Engineer: What is the starting design, and how does it sit? The target is a type II toxin-antitoxin RelE/ParE family toxin from Alphaproteobacteria.

Target: MSEVVFTATASRQWVKLAPQLRKRIGAKLEAFAQTGRGDIKKLKGQDGARLRVGDYRVIFYQESGDIVVVAVGHRRDIYD

Starting antibody Fv: VH: QVQLVQSGAEVKKPGSSVKVSCKASGGTFRFHEFHWVRQAPGQGLEYLGYILPVFDLINYNEKFKGRVTITADKSTSTAYMELSSLRSEDTAVYYCARDDPLYKGGFSLYWGQGTMVTVSS VL: DVVMTQSPLSLPVTLGQPASISCRSSQSLVYDGVQNGLYWFQQRPGQSPRRLIYKVSNRASGVPDRFSGSGSGTDFTLKISRVEAEDVGVYYCMQMLEDLLTFGQGTKLEIK

Structure prediction before any mutation:
Amino acid sequence: MSEVVFTATASRQWVKLAPQLRKRIGAKLEAFAQTGRGDIKKLKGQDGARLRVGDYRVIFYQESGDIVVVAVGHRRDIYD
Amino acid sequence: QVQLVQSGAEVKKPGSSVKVSCKASGGTFRFHEFHWVRQAPGQGLEYLGYILPVFDLINYNEKFKGRVTITADKSTSTAYMELSSLRSEDTAVYYCARDDPLYKGGFSLYWGQGTMVTVSS
Amino acid sequence: DVVMTQSPLSLPVTLGQPASISCRSSQSLVYDGVQNGLYWFQQRPGQSPRRLIYKVSNRASGVPDRFSGSGSGTDFTLKISRVEAEDVGVYYCMQMLEDLLTFGQGTKLEIK
Repeated sequence: MSEVVFTATASRQWVKLAPQLRKRIGAKLEAFAQTGRGDIKKLKGQDGARLRVGDYRVIFYQESGDIVVVAVGHRRDIYD
Repeated sequence: QVQLVQSGAEVKKPGSSVKVSCKASGGTFRFHEFHWVRQAPGQGLEYLGYILPVFDLINYNEKFKGRVTITADKSTSTAYMELSSLRSEDTAVYYCARDDPLYKGGFSLYWGQGTMVTVSS
Repeated sequence: DVVMTQSPLSLPVTLGQPASISCRSSQSLVYDGVQNGLYWFQQRPGQSPRRLIYKVSNRASGVPDRFSGSGSGTDFTLKISRVEAEDVGVYYCMQMLEDLLTFGQGTKLEIK
């Protein structure tokens, strides 16, 4: 069963999100973890990818079947 | 598993600079924070700063701002810390540490073995 | 700018007896609603620090169950139920709630 885990940076960003936004983004992350489906785009010249949730982006990579979230935030504040 | 291997011990004169390396293996280098911490003989841990290589996001402890430079080389998976204008008070073991994401949104640190820097005349 | 304060700074203990180390933060470390961003590290003589306890009470891999952590908000405690010779060293609390890490002063545990 794939797990969603957070880096130190992603954890700090995550707790700053409004509770309802955390719930919405969390649900999309879990759906991706279980099915492999989602609004995904691979990062340019990098191993990771991003998941789009409305105006928000989740940057992640996968390791040993787990999803490692490295950043989360609004599209205007997040890197690509 | 993640391993952090630091460069060897150094003896430096006052006023010079030292650059300590921290080579990471067993993980995805650019997506993790690399922290630098030092420990003077018989003293506690003192924080210097960190880098997140994927975004070149760097933060310094204000006490060392202007003397410390933290960098990373993504092609070699190596983080660096350079301390300039060395004084005898900078004699310490310098550690690098990488964040370790844990299940359920937690994290911890993997520590390097440390690099002894001795500043003496 | 979170200040971490440990007590005691020196802790001589008889083998087989319990030990208790206190850590207080200048700000609440509440993280993600109910969790606290408080960590404990052990540094044995001549070695680099090693992780001991994460998020207040969770033992890291390979840490014996005689170590336990507790607390919330600003007050935290590390306990060793029966001190063994291998437990000699310095124990640090640390916060990772802010961008910059801060450490307690360290508690030196010695066998008397």

Analyst: Every structure and binding outcome here is a computed prediction, not a measurement. Numbering is sequential along each chain; binder residues carry VH or VL, and all others are the target's.

VH F31 and VH H32 lie against the strand residue Y61. At a target helix, VH E33 hydrogen-bonds to T9 and forms a salt bridge with R12, as does VL D99.

Engineer: What does VH H32Q do in the first round?

Analyst: It is predicted to bind far worse. Histidine packs against Y61 and hydrogen-bonds to it. Glutamine is polar but has no ring, which may matter, though the variant yields no reliable pose.

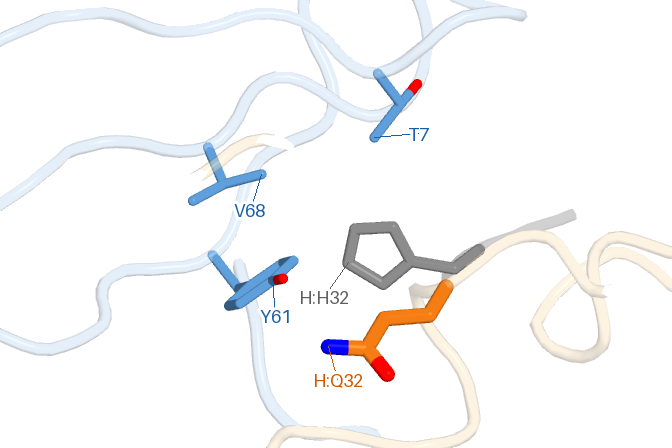
VH H32Q near target T7, Y61 and V68, with the old side chain gray, the new one orange and target residues blue. These views use one predicted model apiece and draw its polar contacts as dashes; a bond that most other predictions lack is treated as absent in the text.

Engineer: And VH E33Y with VL D32V?

Analyst: Predicted affinity decreases sharply. Tyrosine cannot keep the glutamate's salt bridge to R12, while VL D32 only grazes W14, V15 and R22. Losing the bridge is a plausible cause, but the edits come together and the new pose is uncertain.

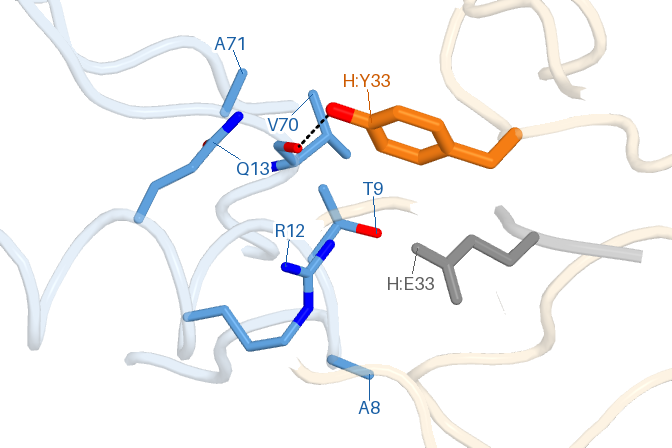
VH E33Y near target A8, T9 and R12.

Engineer: What about VH P101I?

Analyst: Predicted binding is about the same. Isoleucine keeps proline's contact with V5 and also reaches V68, without evident benefit, so proline stays.

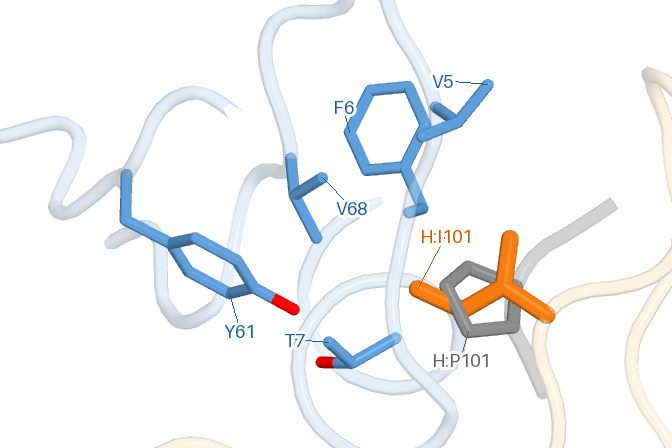
VH P101I near target V5 and V68.

Engineer: How does VH F31V fare?

Analyst: It is predicted to weaken binding greatly. Phenylalanine spans L43, Y61 and V70. Valine is hydrophobic too but probably too short to cover that patch; its placement is unresolved.

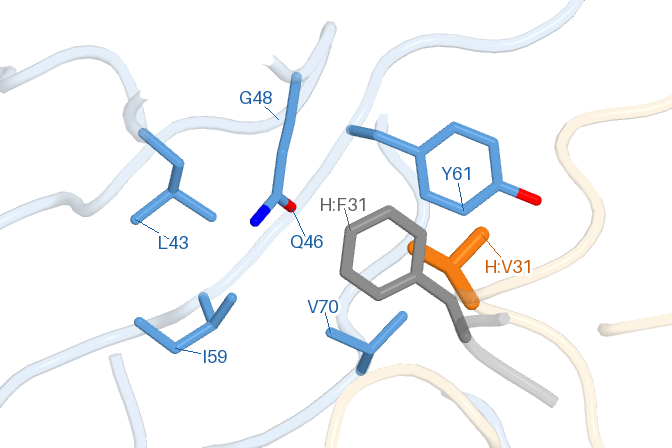
VH F31V near target L43, Y61 and V70.

Engineer: What happens with VH D99Y?

Analyst: Predicted binding is weaker. Aspartate sits against A8 and hydrogen-bonds to its backbone. A bulky ring may not fit so close to the helix, although there is no dependable pose to check.

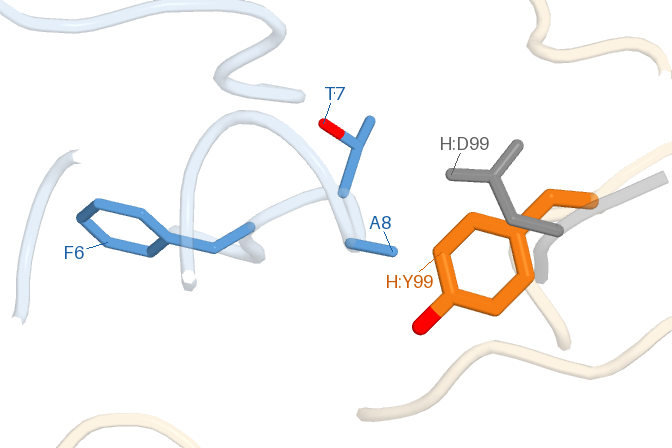
VH D99Y near target F6, T7 and A8.

Engineer: And VL M96Q?

Analyst: It is predicted to impair binding severely. Methionine only brushes A8 and R12, and the variant cannot be placed with confidence, so the contacts don't explain the loss.

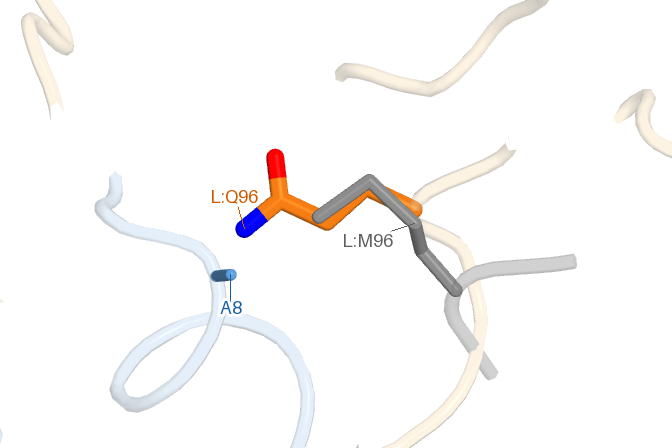
VL M96Q near target A8.

Engineer: What does VH F31S give?

Analyst: It is predicted to bind worse. Small, polar serine presumably cannot replace the ring against L43, Y61 and V70. Neither it nor valine gives a trustworthy pose, so why serine costs less is unclear.

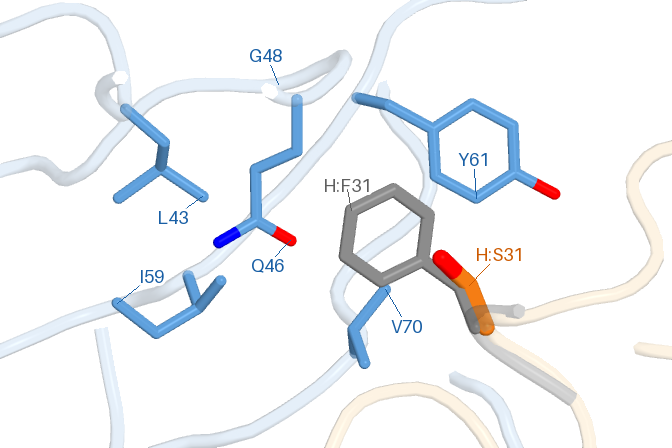
VH F31S near target L43, Y61 and V70.

Engineer: How about VH R30F with VH D99N?

Analyst: Predicted binding is far weaker. Phenylalanine cannot form arginine's salt bridge with D47, and asparagine removes a charge beside the A8 backbone. The pose is unresolved, and either edit could be responsible.

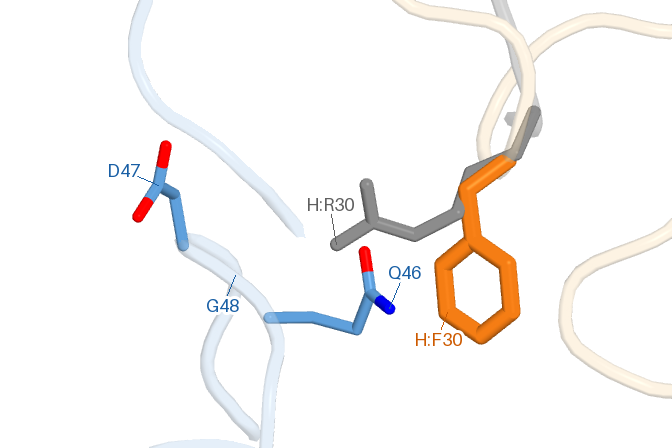
VH R30F near target Q46, D47 and G48.

Engineer: And VH Y50Q?

Analyst: Predicted affinity hardly moves. Both side chains merely skim R12, and VH E33 loses its hydrogen bond to the T9 backbone at no apparent cost. The start remains the incumbent.

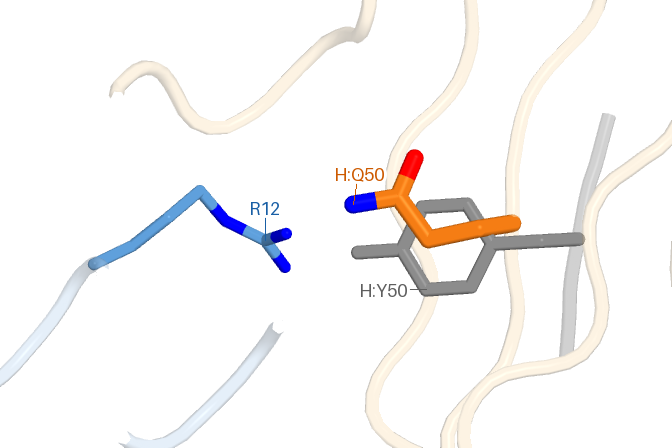
VH Y50Q near target R12.

Engineer: What comes of VH G105F?

Analyst: It is predicted to bind better and becomes the incumbent. Glycine scarcely reaches S11, whereas phenylalanine packs against F6 and W14. Covering those aromatic residues probably supplies the gain. VH E33 also picks up packing with A8, and VH P101 with F6.

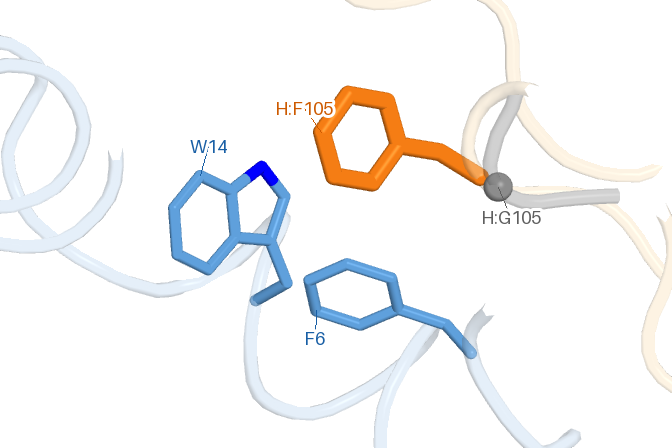
VH G105F near target F6 and W14.

Engineer: On that incumbent, what does VH L52F do?

Analyst: Predicted affinity decreases steeply, so leucine stays. It rests against T9, and a larger ring may crowd the interface as it now sits, but no reliable pose confirms that.

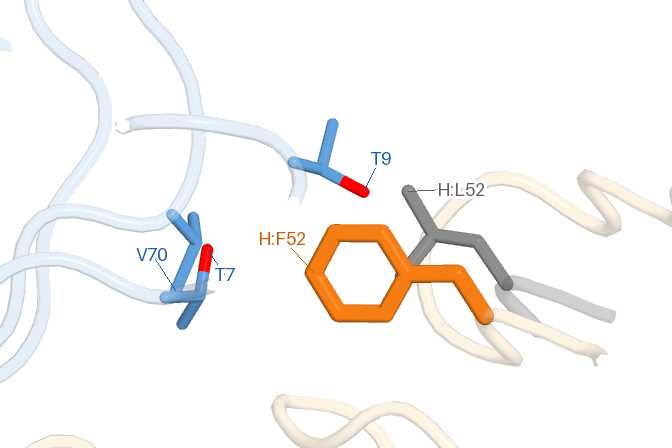
VH L52F near target T7, T9 and V70.

Engineer: And VH H32F with VL D32S?

Analyst: The pair is predicted to bind much worse. Phenylalanine contacts T7, Y61 and V68 but lacks histidine's hydrogen bond to Y61. Serine gives up the R22 salt bridge that VL D32 makes in this incumbent, and VH E33 loses its packing with A8. The polar losses may outweigh the added packing, though neither edit is isolated.

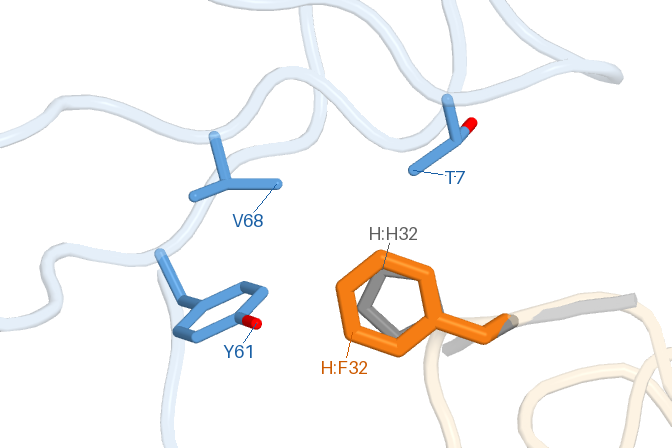
VH H32F near target T7, Y61 and V68.

Engineer: What about VH F55R with VH D99T?

Analyst: Predicted binding is stronger, and both edits carry forward. Arginine lies along V70 and A71, where phenylalanine meets A71 and Y79. Threonine stays against A8 without aspartate's backbone hydrogen bond.

Nearby contacts shift too: VH T28 leaves Y61 to hydrogen-bond with E63, VH R30 gains packing with Y61, and VH H32 loses its hydrogen bond there. The gain may come from this resettling and belongs to the pair. Neither lost hydrogen bond appears indispensable.

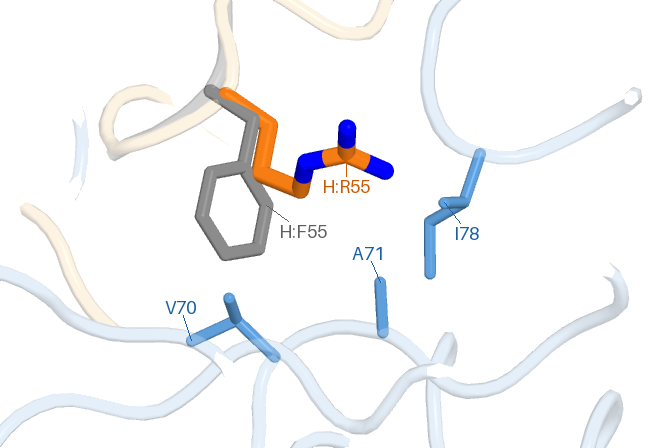
VH F55R near target V70, A71 and I78, with the old binder laid onto the new pose.

Engineer: How does VH Y103I compare?

Analyst: Predicted binding is essentially unchanged. Both residues make only glancing contact around E3 and V5. VH F107 gains packing with A8, but the incumbent stands.

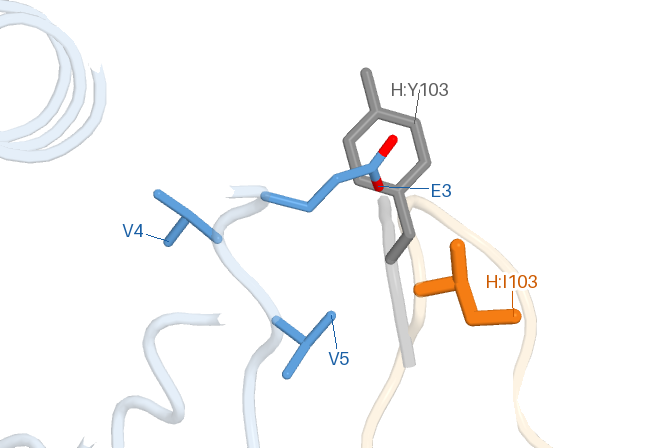
VH Y103I near target E3, V4 and V5.

Engineer: And VL Y31D?

Analyst: Predicted affinity stays about level, and tyrosine is kept. It packs against V15 and hydrogen-bonds to the L17 backbone, while aspartate just grazes V15. The bridge from VL D32 to R22 also goes, as VH Y103 gains contact with V5. Those VL contacts may contribute little, or their loss may be offset.

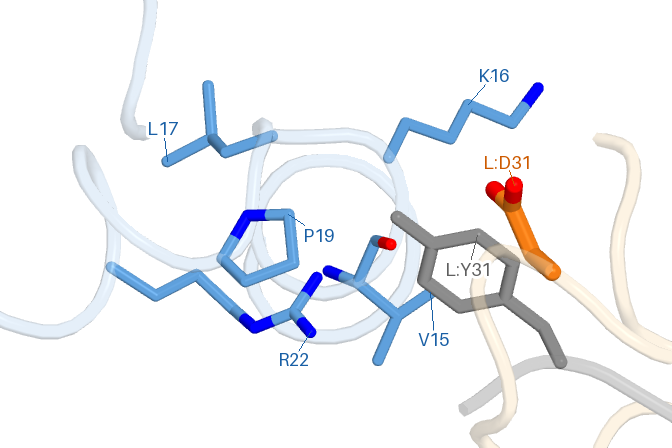
VL Y31D near target V15, L17 and R22.

Engineer: What does VH L52F do on the present incumbent?

Analyst: Here it is predicted to improve binding, and it is kept. Leucine now only brushes T7, T9 and V70, and phenylalanine packs against all three. VH F107 gains contact with A8 and S11, though VH Y50 loses a hydrogen bond to R12. Only VH F55R and VH D99T separate this round from the earlier one, so together they seem to make room for the ring.

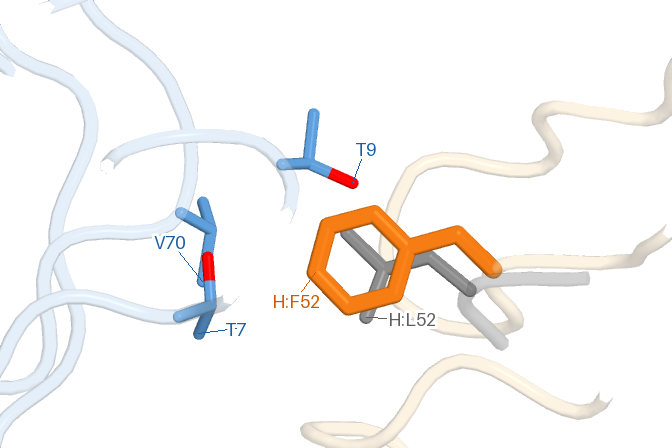
VH L52F near target T7, T9 and V70.

Engineer: And VH F52I?

Analyst: It is predicted to weaken binding greatly. Isoleucine keeps only T9, and VH V54 and VH R55 both lose V70. New contacts, including a backbone hydrogen bond between VH L102 and F6, do not compensate. This arrangement apparently needs the ring to span T7, T9 and V70.

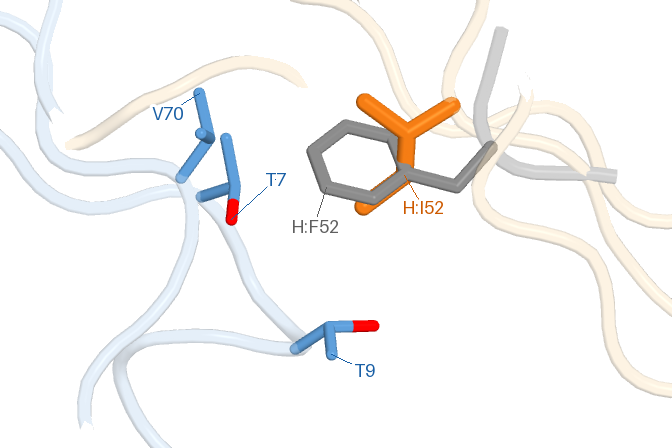
VH F52I near target T7, T9 and V70.

Engineer: What about VL N36Q?

Analyst: Predicted binding is much the same. Asparagine has no consistent target contact; the longer glutamine reaches V15, and VL D32 gains contact with P19. These additions seem to matter little, and the edit is not kept.

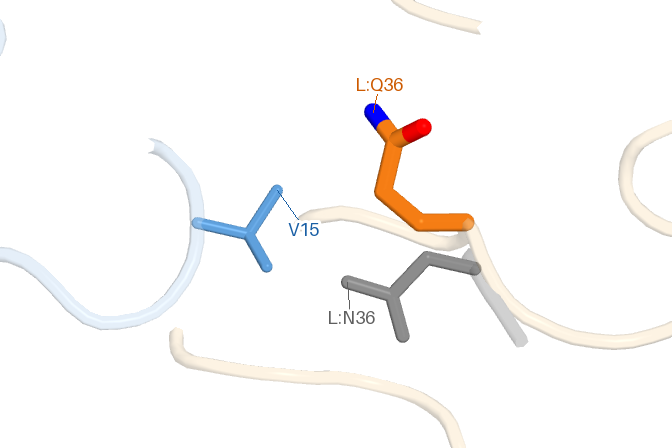
VL N36Q near target V15.

Engineer: Which design is best overall?

Analyst: The one carrying VH L52F, VH F55R, VH D99T and VH G105F. It is predicted to bind far better than the start, with a confidently modeled interface.

Its sequence: VH: QVQLVQSGAEVKKPGSSVKVSCKASGGTFRFHEFHWVRQAPGQGLEYLGYIFPVRDLINYNEKFKGRVTITADKSTSTAYMELSSLRSEDTAVYYCARTDPLYKFGFSLYWGQGTMVTVSS VL: DVVMTQSPLSLPVTLGQPASISCRSSQSLVYDGVQNGLYWFQQRPGQSPRRLIYKVSNRASGVPDRFSGSGSGTDFTLKISRVEAEDVGVYYCMQMLEDLLTFGQGTKLEIK

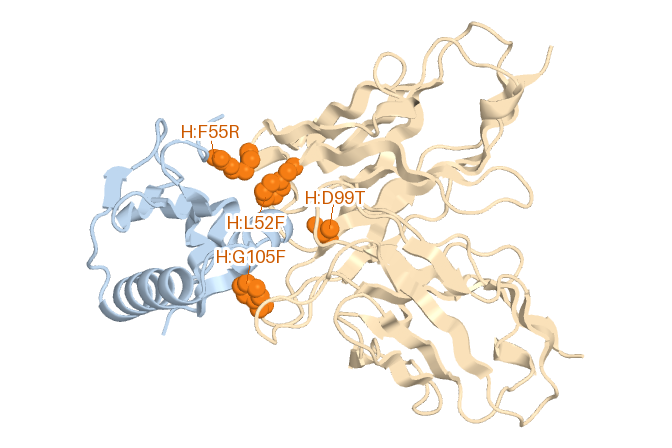
The whole final complex, with the target pale blue, the binder pale orange and side chains that differ from the start as orange spheres.

Engineer: So what does this target want from a binder?

Analyst: The predictions favor aromatic rings on three patches: VH F31 over Y61, V68 and V70, VH F105 against F6 and W14, and VH F52 across T7, T9 and V70. That last ring helps only with the long VH R55 and compact VH T99 in place.

They also favor keeping the charge pairs, VH E33 and VL D99 with R12 and VH R30 with D47, although no round isolates their value. Keep VH H32 and VL M96, where glutamine sharply lowers predicted affinity. Avoid small side chains at VH 31, tyrosine at VH 99 and isoleucine at VH 52. VH 50, VH 101, VH 103, VL 31 and VL 36 each tolerate the edit tried, and an added contact alone does not ensure stronger predicted binding.